# Replacing Residues in a Minibinder Against Barstar

The target is barstar, the barnase inhibitor, from Curtobacterium.

Target sequence: MPMGREKLKALKVELGGPIESEGEVSLRLDGKRCRTRADFLREIGVALQFPPYYGANWDALEECVHDLTWLPDAHVNLVVENADQLLVSDPERELDIFVDVLRAGTEWQRALTMHLGGNSSGRISTAFAALLEGQCSSWRAE

Starting binder, the first parent: SRILYEALDLIRNYKDYGLSYEDIRDLVRVAKRSGKFSEAELIEIYLAYRDFRKRYKAEERAAQ

The predicted pose of the binder on its target:
């Protein structure tokens, strides 16, 4: 085998090296459009610009939400408006699954800050109470 | 394109090339920032990177 690091170096030189980008990007999710599991999985994929191989299921969400490589090299904020409407059609099971997806041991390739806006019903606060600091953040006031 | 094929080859065959996790992560970031890949080509790279991470995690567990 040729030396892999030399092949890697040659390709990186040809690609021209990194272009740095800093700042923040805010992407929006409207909880009123996310009342069912199917709608939520579709809408979050649109909001976070998931690639076409995203299959709109919980496993696919776990893989893509921890990746985010395709988003700009800026701090990523997901602003969830009307968060009290998320998954209200089956809130106990599906909302807990979403929290479990965010808590999964899958390594975050990039930090995602999630802001939960809207009138709190306590349901959202309760579900997200166990979410570890540094993986995602809750929006507590708008 | 040749640079796409070379990038995918390094990602997919990282073990044969003796490349680390960090080597592949850096390659994907450089590829994205380079501006030399079409949207469709970047999607192929992102998919290969996802598959790499799955294989790497599985092989880590098998080695324990």
């Amino acid at each position: 085998m040729p030396m892999g690091r030399e092949k890697l170096k040659a390709l990186k030189v040809e690609l021209g090296g990194p272009i740095e980008s800093e700042g923040e990007v805010s992407l929006r999710l409207d909880g009123k459009r996310c009342r069912t599991r199917a709608d939520f999985l579709r809408e979050i994929g649109v909001a976070l610009q998931f690639p076409p191989y995203y299959g709109a299921n919980w496993d696919a969400l776990e893989e893509c939400v921890h990746d985010l490589t395709w988003l700009p090299d800026a701090h990523v904020n997901l602003v969830v408006e009307n968060a009290d409407q998320l998954l209200v059609s089956d809130p106990e099971r599906e909302l807990d699954i979403f929290v479990d997806v965010l808590r999964a041991g899958t390594e975050w390739q990039r930090a995602l800050t999630m802001h939960l806006g809207g009138n709190s019903s306590g349901r959202i606060s309760t579900a997200f109470a166990a979410l570890l600091e540094g993986q995602c953040s809750s929006w507590r006031a708008e | 394109s040749r640079i796409l094929y070379e990038a995918l080859d390094l990602i997919r065959n990282y073990k044969d090339y003796g490349l680390s996790y960090e080597d592949i992560r850096d390659l994907v970031r450089v590829a994205k920032r380079s501006g030399k890949f079409s949207e469709a080509e970047l999607i192929e790279i992102y998919l290969a990177y996802r598959d790499f991470r799955k294989r790497y995690k599985a092989e880590e567990r098998a080695a324990q």

Nothing here was measured at the bench: the structures are computed, and each effect is called from how a prediction model rates the interface.

## 1. Tyr46Phe with Tyr49Leu

Both tyrosines sit on the binder's helix 3. Tyr46 packs against the target's Tyr53, Thr69 and Trp70, while Tyr49 packs on target Gln109 and hydrogen-bonds to it. What happens when this round makes both less polar?

Result: The modelled interface deteriorates sharply, and the parent stays. Phe46 still packs on Tyr53 and Trp70, and Leu49 moves to Thr69. Both replacements remove a hydroxyl, and that lost polarity may hurt, but the pair cannot show which change matters more.

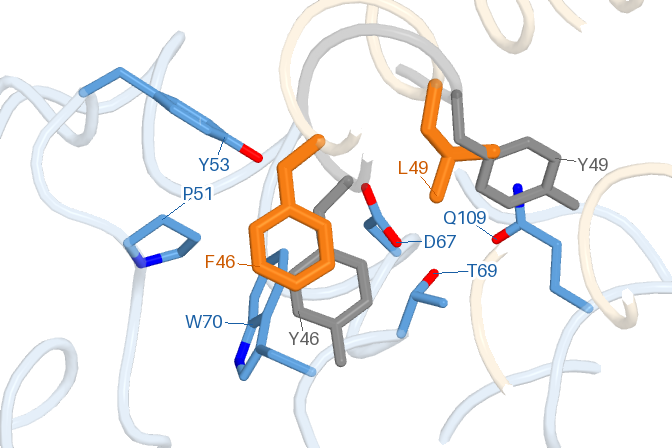
Close-up of Tyr46Phe and Tyr49Leu, with the old side chains gray, the new ones orange and target residues including Tyr53, Thr69, Trp70 and Gln109 blue. Throughout, dashed lines are the polar contacts of just the one model drawn; the discussion ignores those that don't recur across predictions.

## 2. Asp26Glu

Asp26, on helix 2 of the binder, lies near the target's Lys12 but makes little contact with it. Does a longer acid help?

Result: The modelled interface deteriorates, though not drastically, so the parent is kept. Glu26 does form a salt bridge with Lys12. Elsewhere, binder Lys32 loses its salt bridge with target Asp73, which may offset that gain.

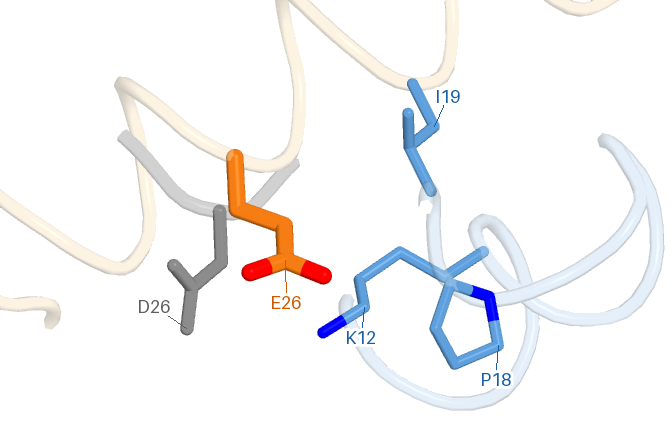
Close-up of Asp26Glu near target residues Lys12, Pro18 and Ile19.

## 3. Ser34Ile

Ser34 is near the end of the binder's helix 2, packed on the target's Leu15. Would a larger, greasier side chain suit this leucine better?

Result: The modelled interface deteriorates, and the parent remains in place. Ile34 still packs on Leu15, while binder Ile3 loses its contact with target Leu11. The extra bulk may be more than this spot accommodates.

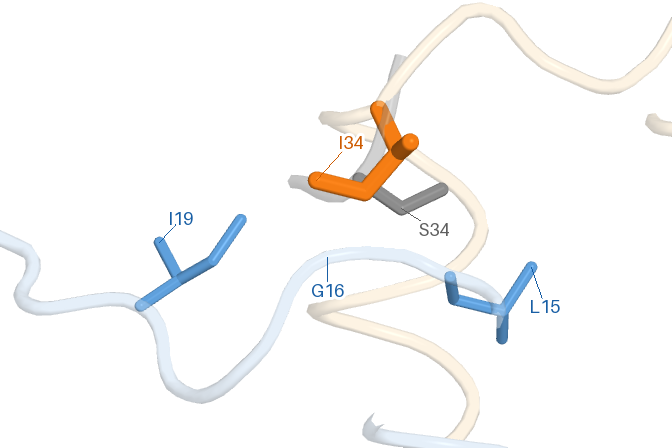
Close-up of Ser34Ile near target residues Leu15, Gly16 and Ile19.

## 4. Lys32Asn with Arg33His

These neighbours sit on the binder's helix 2, and both form salt bridges with target Asp73. Lys32 also packs on Trp70 and hydrogen-bonds to the backbone of Thr69 and Leu71; Arg33 packs on Pro18 and Ile19. Can shorter polar residues take over?

Result: A steep fall: the modelled interface deteriorates badly, and the parent is unchanged. Asn32 keeps only the hydrogen bond to the Thr69 backbone, and His33 packs on Ile19 and Pro72. Losing positive charge opposite Asp73 is a likely cause, but the two replacements cannot be separated.

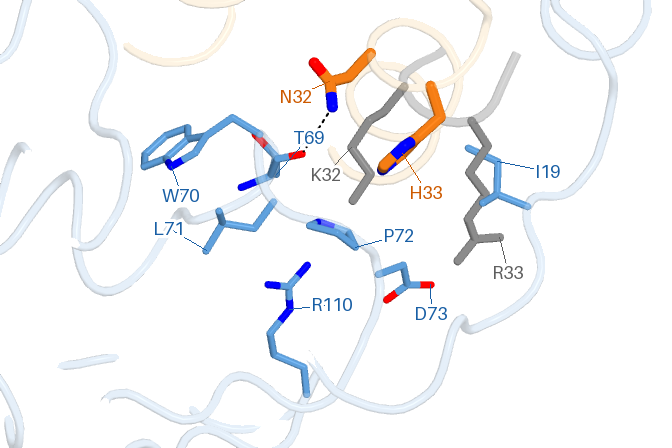
Close-up of Lys32Asn and Arg33His near target residues Ile19, Trp70, Leu71, Pro72 and Asp73.

## 5. Lys32Leu

Here position 32 changes alone. In the parent, the binder's Lys32 has the contacts described in round 4: Trp70, the Thr69 and Leu71 backbone, and Asp73 of the target. Is a greasy side chain beside Trp70 enough?

Result: The modelled interface deteriorates severely, and the parent stands. The model finds no placement it trusts, so no new contacts can be read. Leucine has neither charge nor hydrogen-bonding ability, which probably counts against it here.

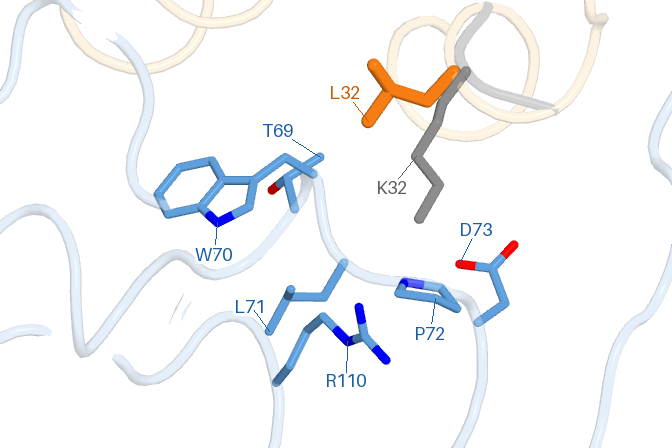
Close-up of Lys32Leu, the variant laid onto the earlier design's pose, near target residues Thr69, Trp70, Leu71 and Asp73.

## 6. Ser34Tyr

Position 34 returns, with the parent's Ser34 still resting on target Leu15. What does a large aromatic ring do in place of this small residue?

Result: The modelled interface deteriorates by a wide margin, and the replacement is dropped. No reliable placement emerges. As with isoleucine in round 3, size is the likely problem.

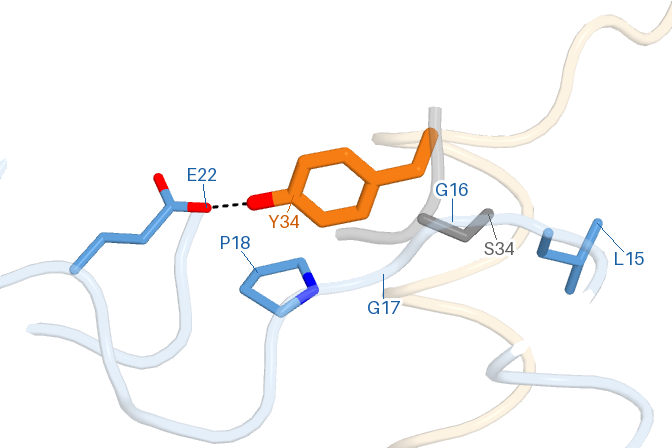
Close-up of Ser34Tyr near target residues Leu15, Gly16, Gly17, Pro18 and Glu22.

## 7. Arg50Ala

Arg50, on the binder's helix 3, packs on target Tyr53 and forms a salt bridge with target Glu63. How much rests on that long, charged side chain?

Result: A great deal, it seems: the modelled interface deteriorates heavily, and the parent keeps its arginine. The variant's position is too uncertain to give contacts. Alanine offers neither the reach nor the positive charge to pair with Glu63, a plausible reason for the loss.

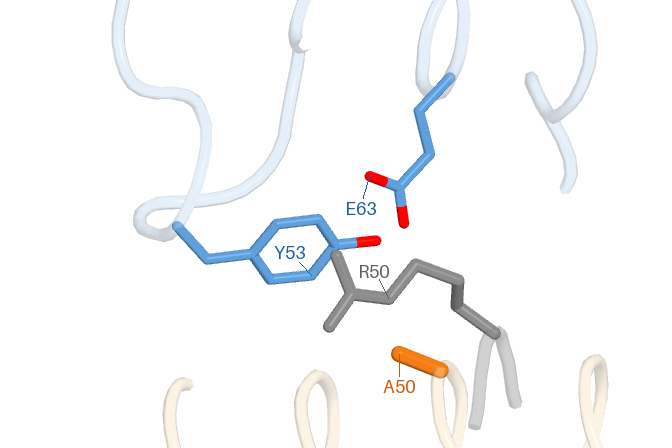
Close-up of Arg50Ala near target residues Tyr53 and Glu63.

## 8. Arg25Leu

Arg25 is on the binder's helix 2 and has only slight contact with target Gln109. Can such a lightly engaged residue be swapped for leucine?

Result: No. The modelled interface deteriorates sharply, and the parent carries on. The model gives no dependable pose. The parent's few contacts do not explain so large an effect, though losing a positive charge may contribute.

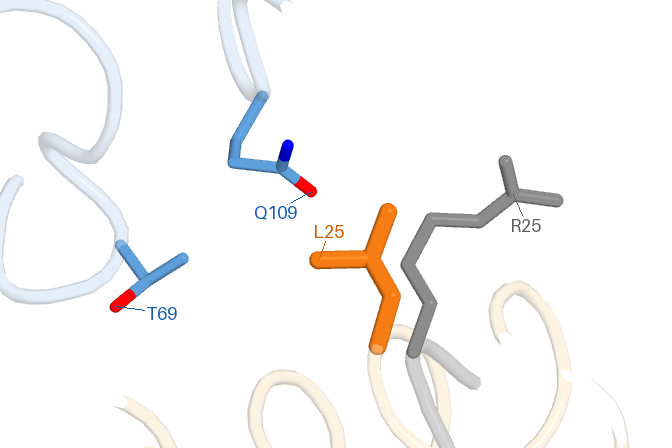
Close-up of Arg25Leu near target residues Thr69 and Gln109.

## 9. Ile3Leu with Tyr49His

Ile3, on the binder's helix 1, packs on target Leu11. Tyr49, on helix 3, packs on target Gln109 and hydrogen-bonds to it. What do a subtle change of shape and a smaller, polar ring do together?

Result: The modelled interface improves, and this pair becomes the new parent. Leu3 now packs on Glu14, and His49 still packs on Gln109 but without the hydrogen bond. Binder Arg25 gains a salt bridge with target Glu107, while Lys32 loses the one with Asp73. The contacts do not settle why the balance is favorable, or which replacement deserves credit.

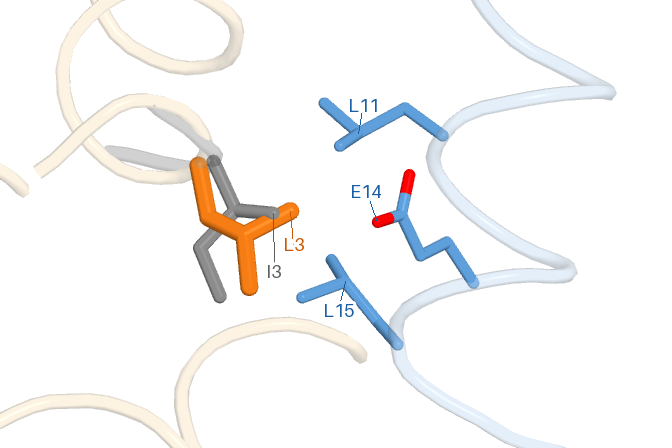
Close-up of Ile3Leu near target residues Leu11, Glu14 and Leu15.

## 10. Arg29Lys

Arg29, on helix 2 of the binder, hydrogen-bonds to the backbone of target Gln109. What follows if the charge stays but the side chain changes?

Result: The modelled interface improves again, and Lys29 joins the parent. It packs on target Thr69 and Asp73 and forms a salt bridge with Asp73. That pairing of opposite charges may explain the gain, even though binder Arg50 loses its salt bridge with Glu63 in this model.

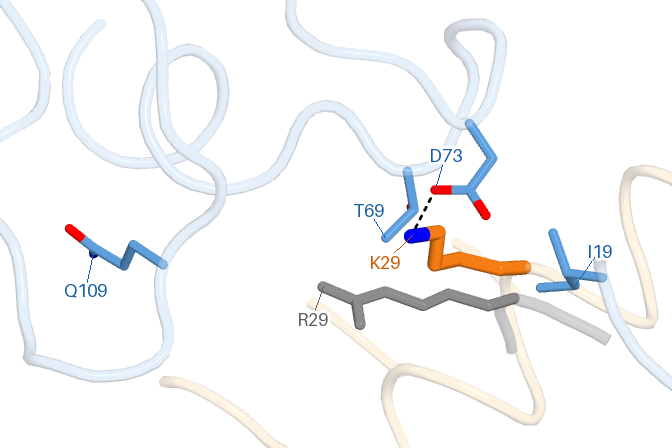
Close-up of Arg29Lys near target residues Ile19, Thr69, Asp73 and Gln109.

## 11. Tyr46Lys

In the current parent, the binder's Tyr46 packs on Pro51, Tyr53 and Trp70 of the target. Would lysine, long but not aromatic, serve among these residues?

Result: The modelled interface deteriorates drastically, and the parent is retained. No placement is clear enough to read. Lysine brings charge but no ring to a largely aromatic and nonpolar patch, a likely mismatch.

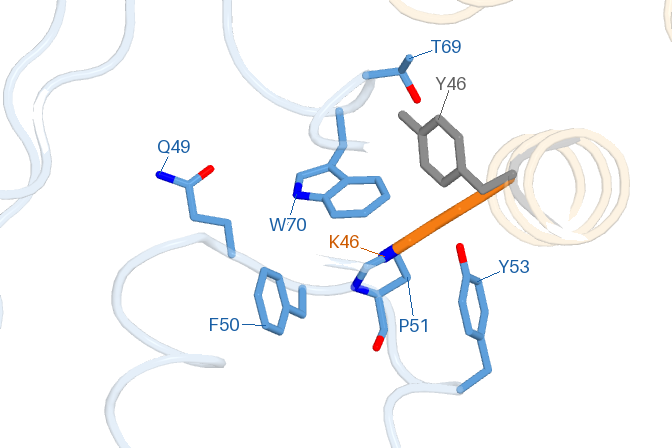
Close-up of Tyr46Lys, the variant laid onto the earlier design's pose, near target residues Pro51, Tyr53, Thr69 and Trp70.

## 12. Arg53Leu

Arg53, on the binder's helix 3, has a salt bridge with target Glu63, hydrogen bonds to the backbone of Glu63 and His66, and packing on His66 and Asp67. Can leucine replace so busy a residue?

Result: The modelled interface holds about level, so the parent is not updated. Leu53 packs only on Asp67, but binder Lys54 picks up a salt bridge with Glu63, which may compensate.

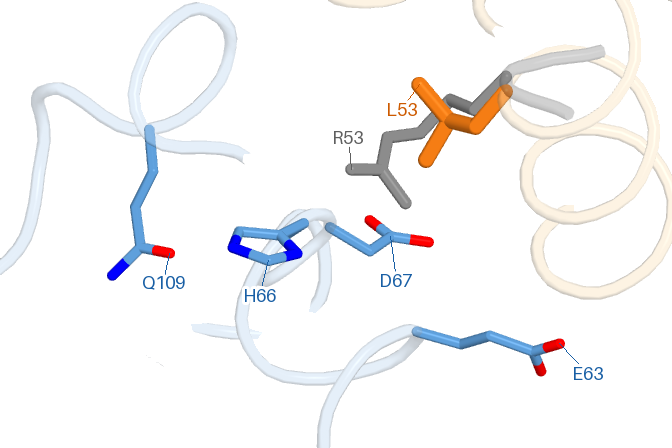
Close-up of Arg53Leu near target residues Glu63, His66, Asp67 and Gln109.

## 13. Tyr46His

The parent's Tyr46 again faces target Pro51, Tyr53 and Trp70. Histidine has a ring too, so is that enough?

Result: It is not; the modelled interface deteriorates greatly, and tyrosine stays in the parent. The new pose cannot be trusted for contacts. Histidine's ring is smaller and more polar, so it probably covers this patch less well.

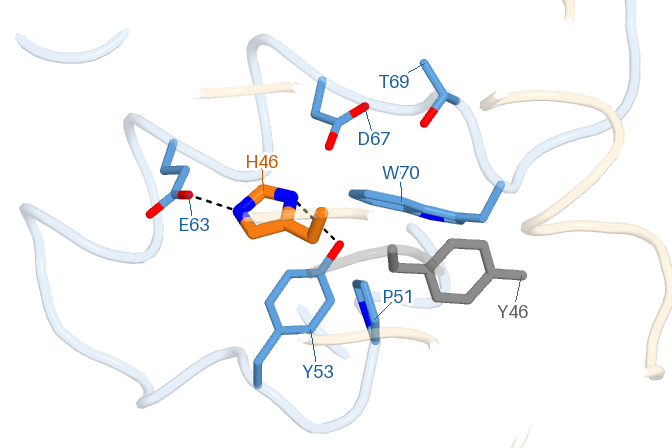
Close-up of Tyr46His near target residues Pro51, Tyr53, Thr69 and Trp70.

## 14. Lys32Leu

This replacement was tried on the starting design in round 5. In the current parent, the binder's Lys32 packs only on target Trp70. With its polar contacts already gone, does leucine now fit?

Result: The modelled interface still deteriorates sharply, and the parent is unaltered. Once more, the model settles on no dependable placement. Packing alone does not explain the result; lysine's charge may matter beyond the contacts listed.

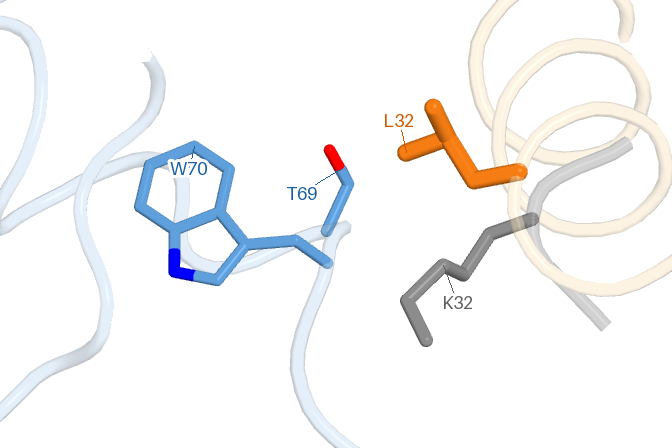
Close-up of Lys32Leu near target residues Thr69 and Trp70.

## 15. Lys32Tyr with Arg53His

Binder Lys32 packs on target Trp70, while binder Arg53 engages target Glu63, His66 and Asp67 as in round 12. What if both become rings?

Result: The modelled interface deteriorates strongly, and neither replacement is kept. Contacts for both are unreadable. Each change gives up a long, positively charged side chain, but the pair does not reveal which loss matters.

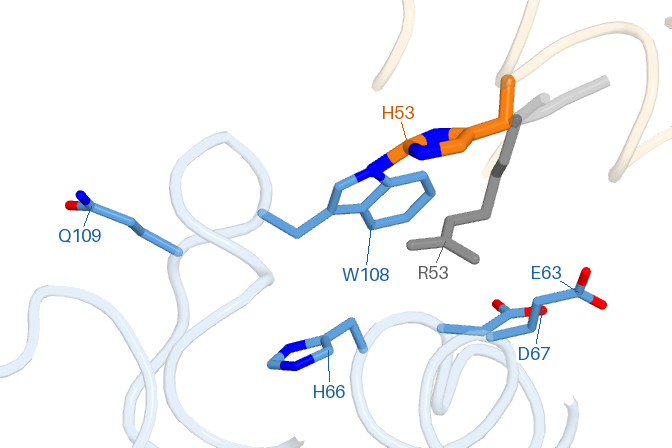
Close-up of Arg53His near target residues Glu63, His66, Asp67, Trp108 and Gln109.

## 16. Arg25His

In the current parent, the binder's Arg25 hydrogen-bonds to the backbone of target Asp67 and packs on Thr69, with the like-charged Arg110 nearby. Might a shorter, less charged residue ease that repulsion?

Result: The modelled interface deteriorates markedly, and the parent keeps Arg25. His25 still packs on Thr69 but loses the hydrogen bond to Asp67. Binder Lys32 leaves Trp70 for Asp67 and Thr69. The shorter side chain probably cannot do arginine's work.

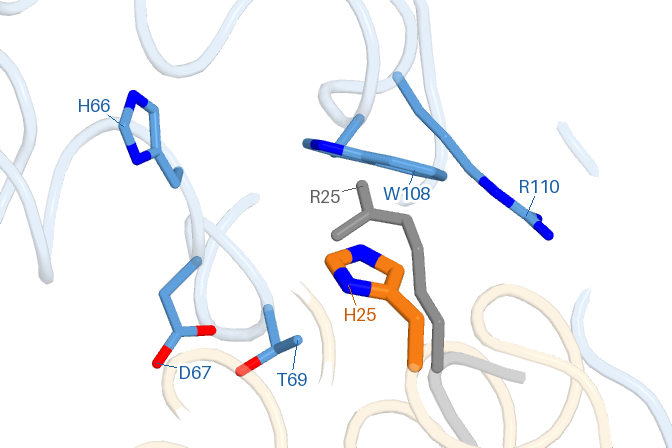
Close-up of Arg25His near target residues His66, Asp67, Thr69, Trp108 and Arg110.

## 17. Val28Thr with Leu47Tyr

Val28, on helix 2 of the binder, packs on target Thr69; Leu47, on helix 3, packs on target Tyr53. Do a more polar residue and a larger one fit here?

Result: The modelled interface deteriorates severely, and the parent stays whole. Neither new residue has a reliable pose. Threonine's polarity or tyrosine's bulk could be at fault, and this round cannot say which.

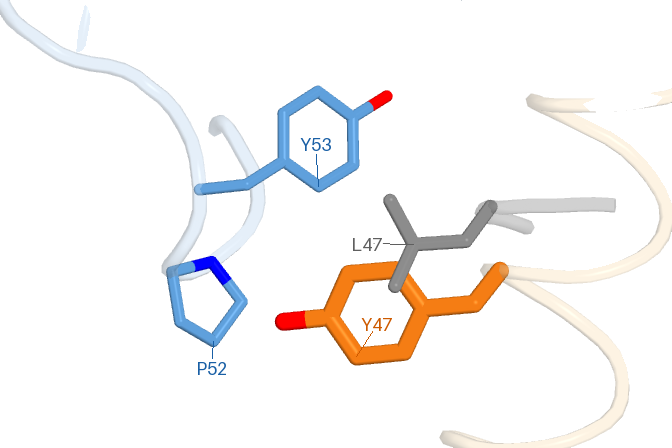
Close-up of Leu47Tyr near target residues Pro52 and Tyr53.

## 18. Tyr17Glu

Tyr17, at the end of the binder's helix 1, packs on target Met1, Gly4 and Lys7. Could an acid do better by pairing with the lysine?

Result: The modelled interface deteriorates sharply, and the parent holds. Glu17 does form the salt bridge with Lys7, and its backbone hydrogen-bonds with that of Gly4, but contact with Met1 is gone. The lost aromatic surface probably outweighs the added charge pairing.

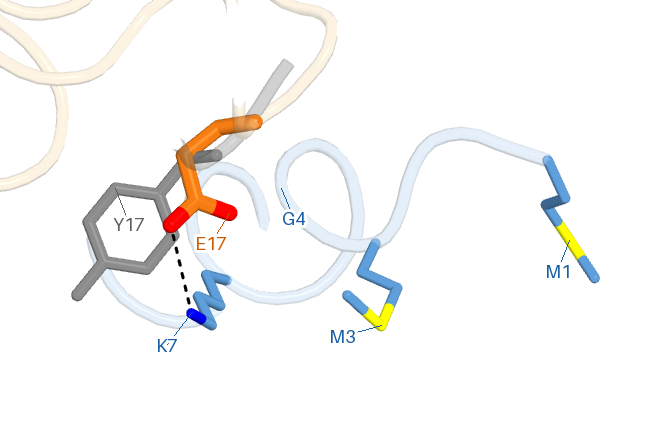
Close-up of Tyr17Glu near target residues Met1, Met3, Gly4 and Lys7.

## 19. Asp26Glu

Round 2 tried this replacement on the starting design. In the current parent, the binder's Asp26 already has a salt bridge with target Lys12. Does the longer acid behave differently now?

Result: It does: the modelled interface improves, and Glu26 enters the parent. The salt bridge with Lys12 remains. Binder Lys29 exchanges its salt bridge with Asp73 for hydrogen bonds to the backbone of Leu71 and Asp73, and His49 also packs on Thr69. Why the effect reverses is unclear from the contacts, but the surrounding replacements evidently matter.

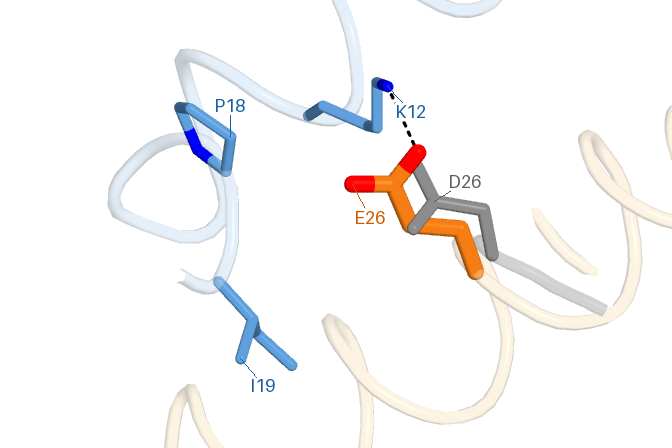
Close-up of Asp26Glu near target residues Lys12, Pro18 and Ile19.

## The best design

The parent left after round 19 is the best overall, with a modelled interface far better than the starting one. It carries Ile3Leu, Asp26Glu, Arg29Lys and Tyr49His.

Final binder: SRLLYEALDLIRNYKDYGLSYEDIRELVKVAKRSGKFSEAELIEIYLAHRDFRKRYKAEERAAQ

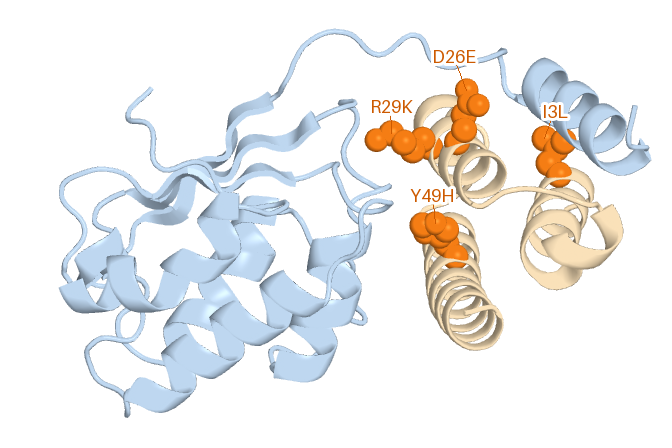
The whole final complex, with the target pale blue, the binder pale orange and the side chains that differ from the start shown as orange spheres.

## What barstar wants from a binder

The predictions favor a large aromatic residue at binder position 46, against target Pro51, Tyr53 and Trp70. Tyrosine outdoes lysine and histidine there; phenylalanine was tried only alongside another change. Tyr17 is likewise favored over glutamate beside Gly4 and Lys7.

Long, positive side chains suit several positions. Arg25 outperforms leucine and histidine, Arg50 outperforms alanine near Glu63, and Lys32 outperforms leucine in two different parents. Position 29 favors lysine over arginine, near Thr69, Leu71 and Asp73. Position 53 is more forgiving, since leucine matches arginine, while histidine was tested only in a pair.

Position 34 favors small serine against Leu15; isoleucine is worse and tyrosine much worse. An acid at position 26 suits Lys12, but glutamate beats aspartate only in the later parent. Leu3 and His49 help as a pair, with the credit unassigned, and the poor showing of Thr28 with Tyr47 is equally unresolved.

What to avoid, then, is bulk at position 34, lost positive charge at 25, 32 or 50, and a non-aromatic residue at 46 or 17. Other contacts, such as binder Leu10 and Leu27 on target Leu8 and Leu11, were never tested by replacement. A new salt bridge is no guarantee of a better interface, and a replacement that fails in one parent may merit another try after its surroundings change.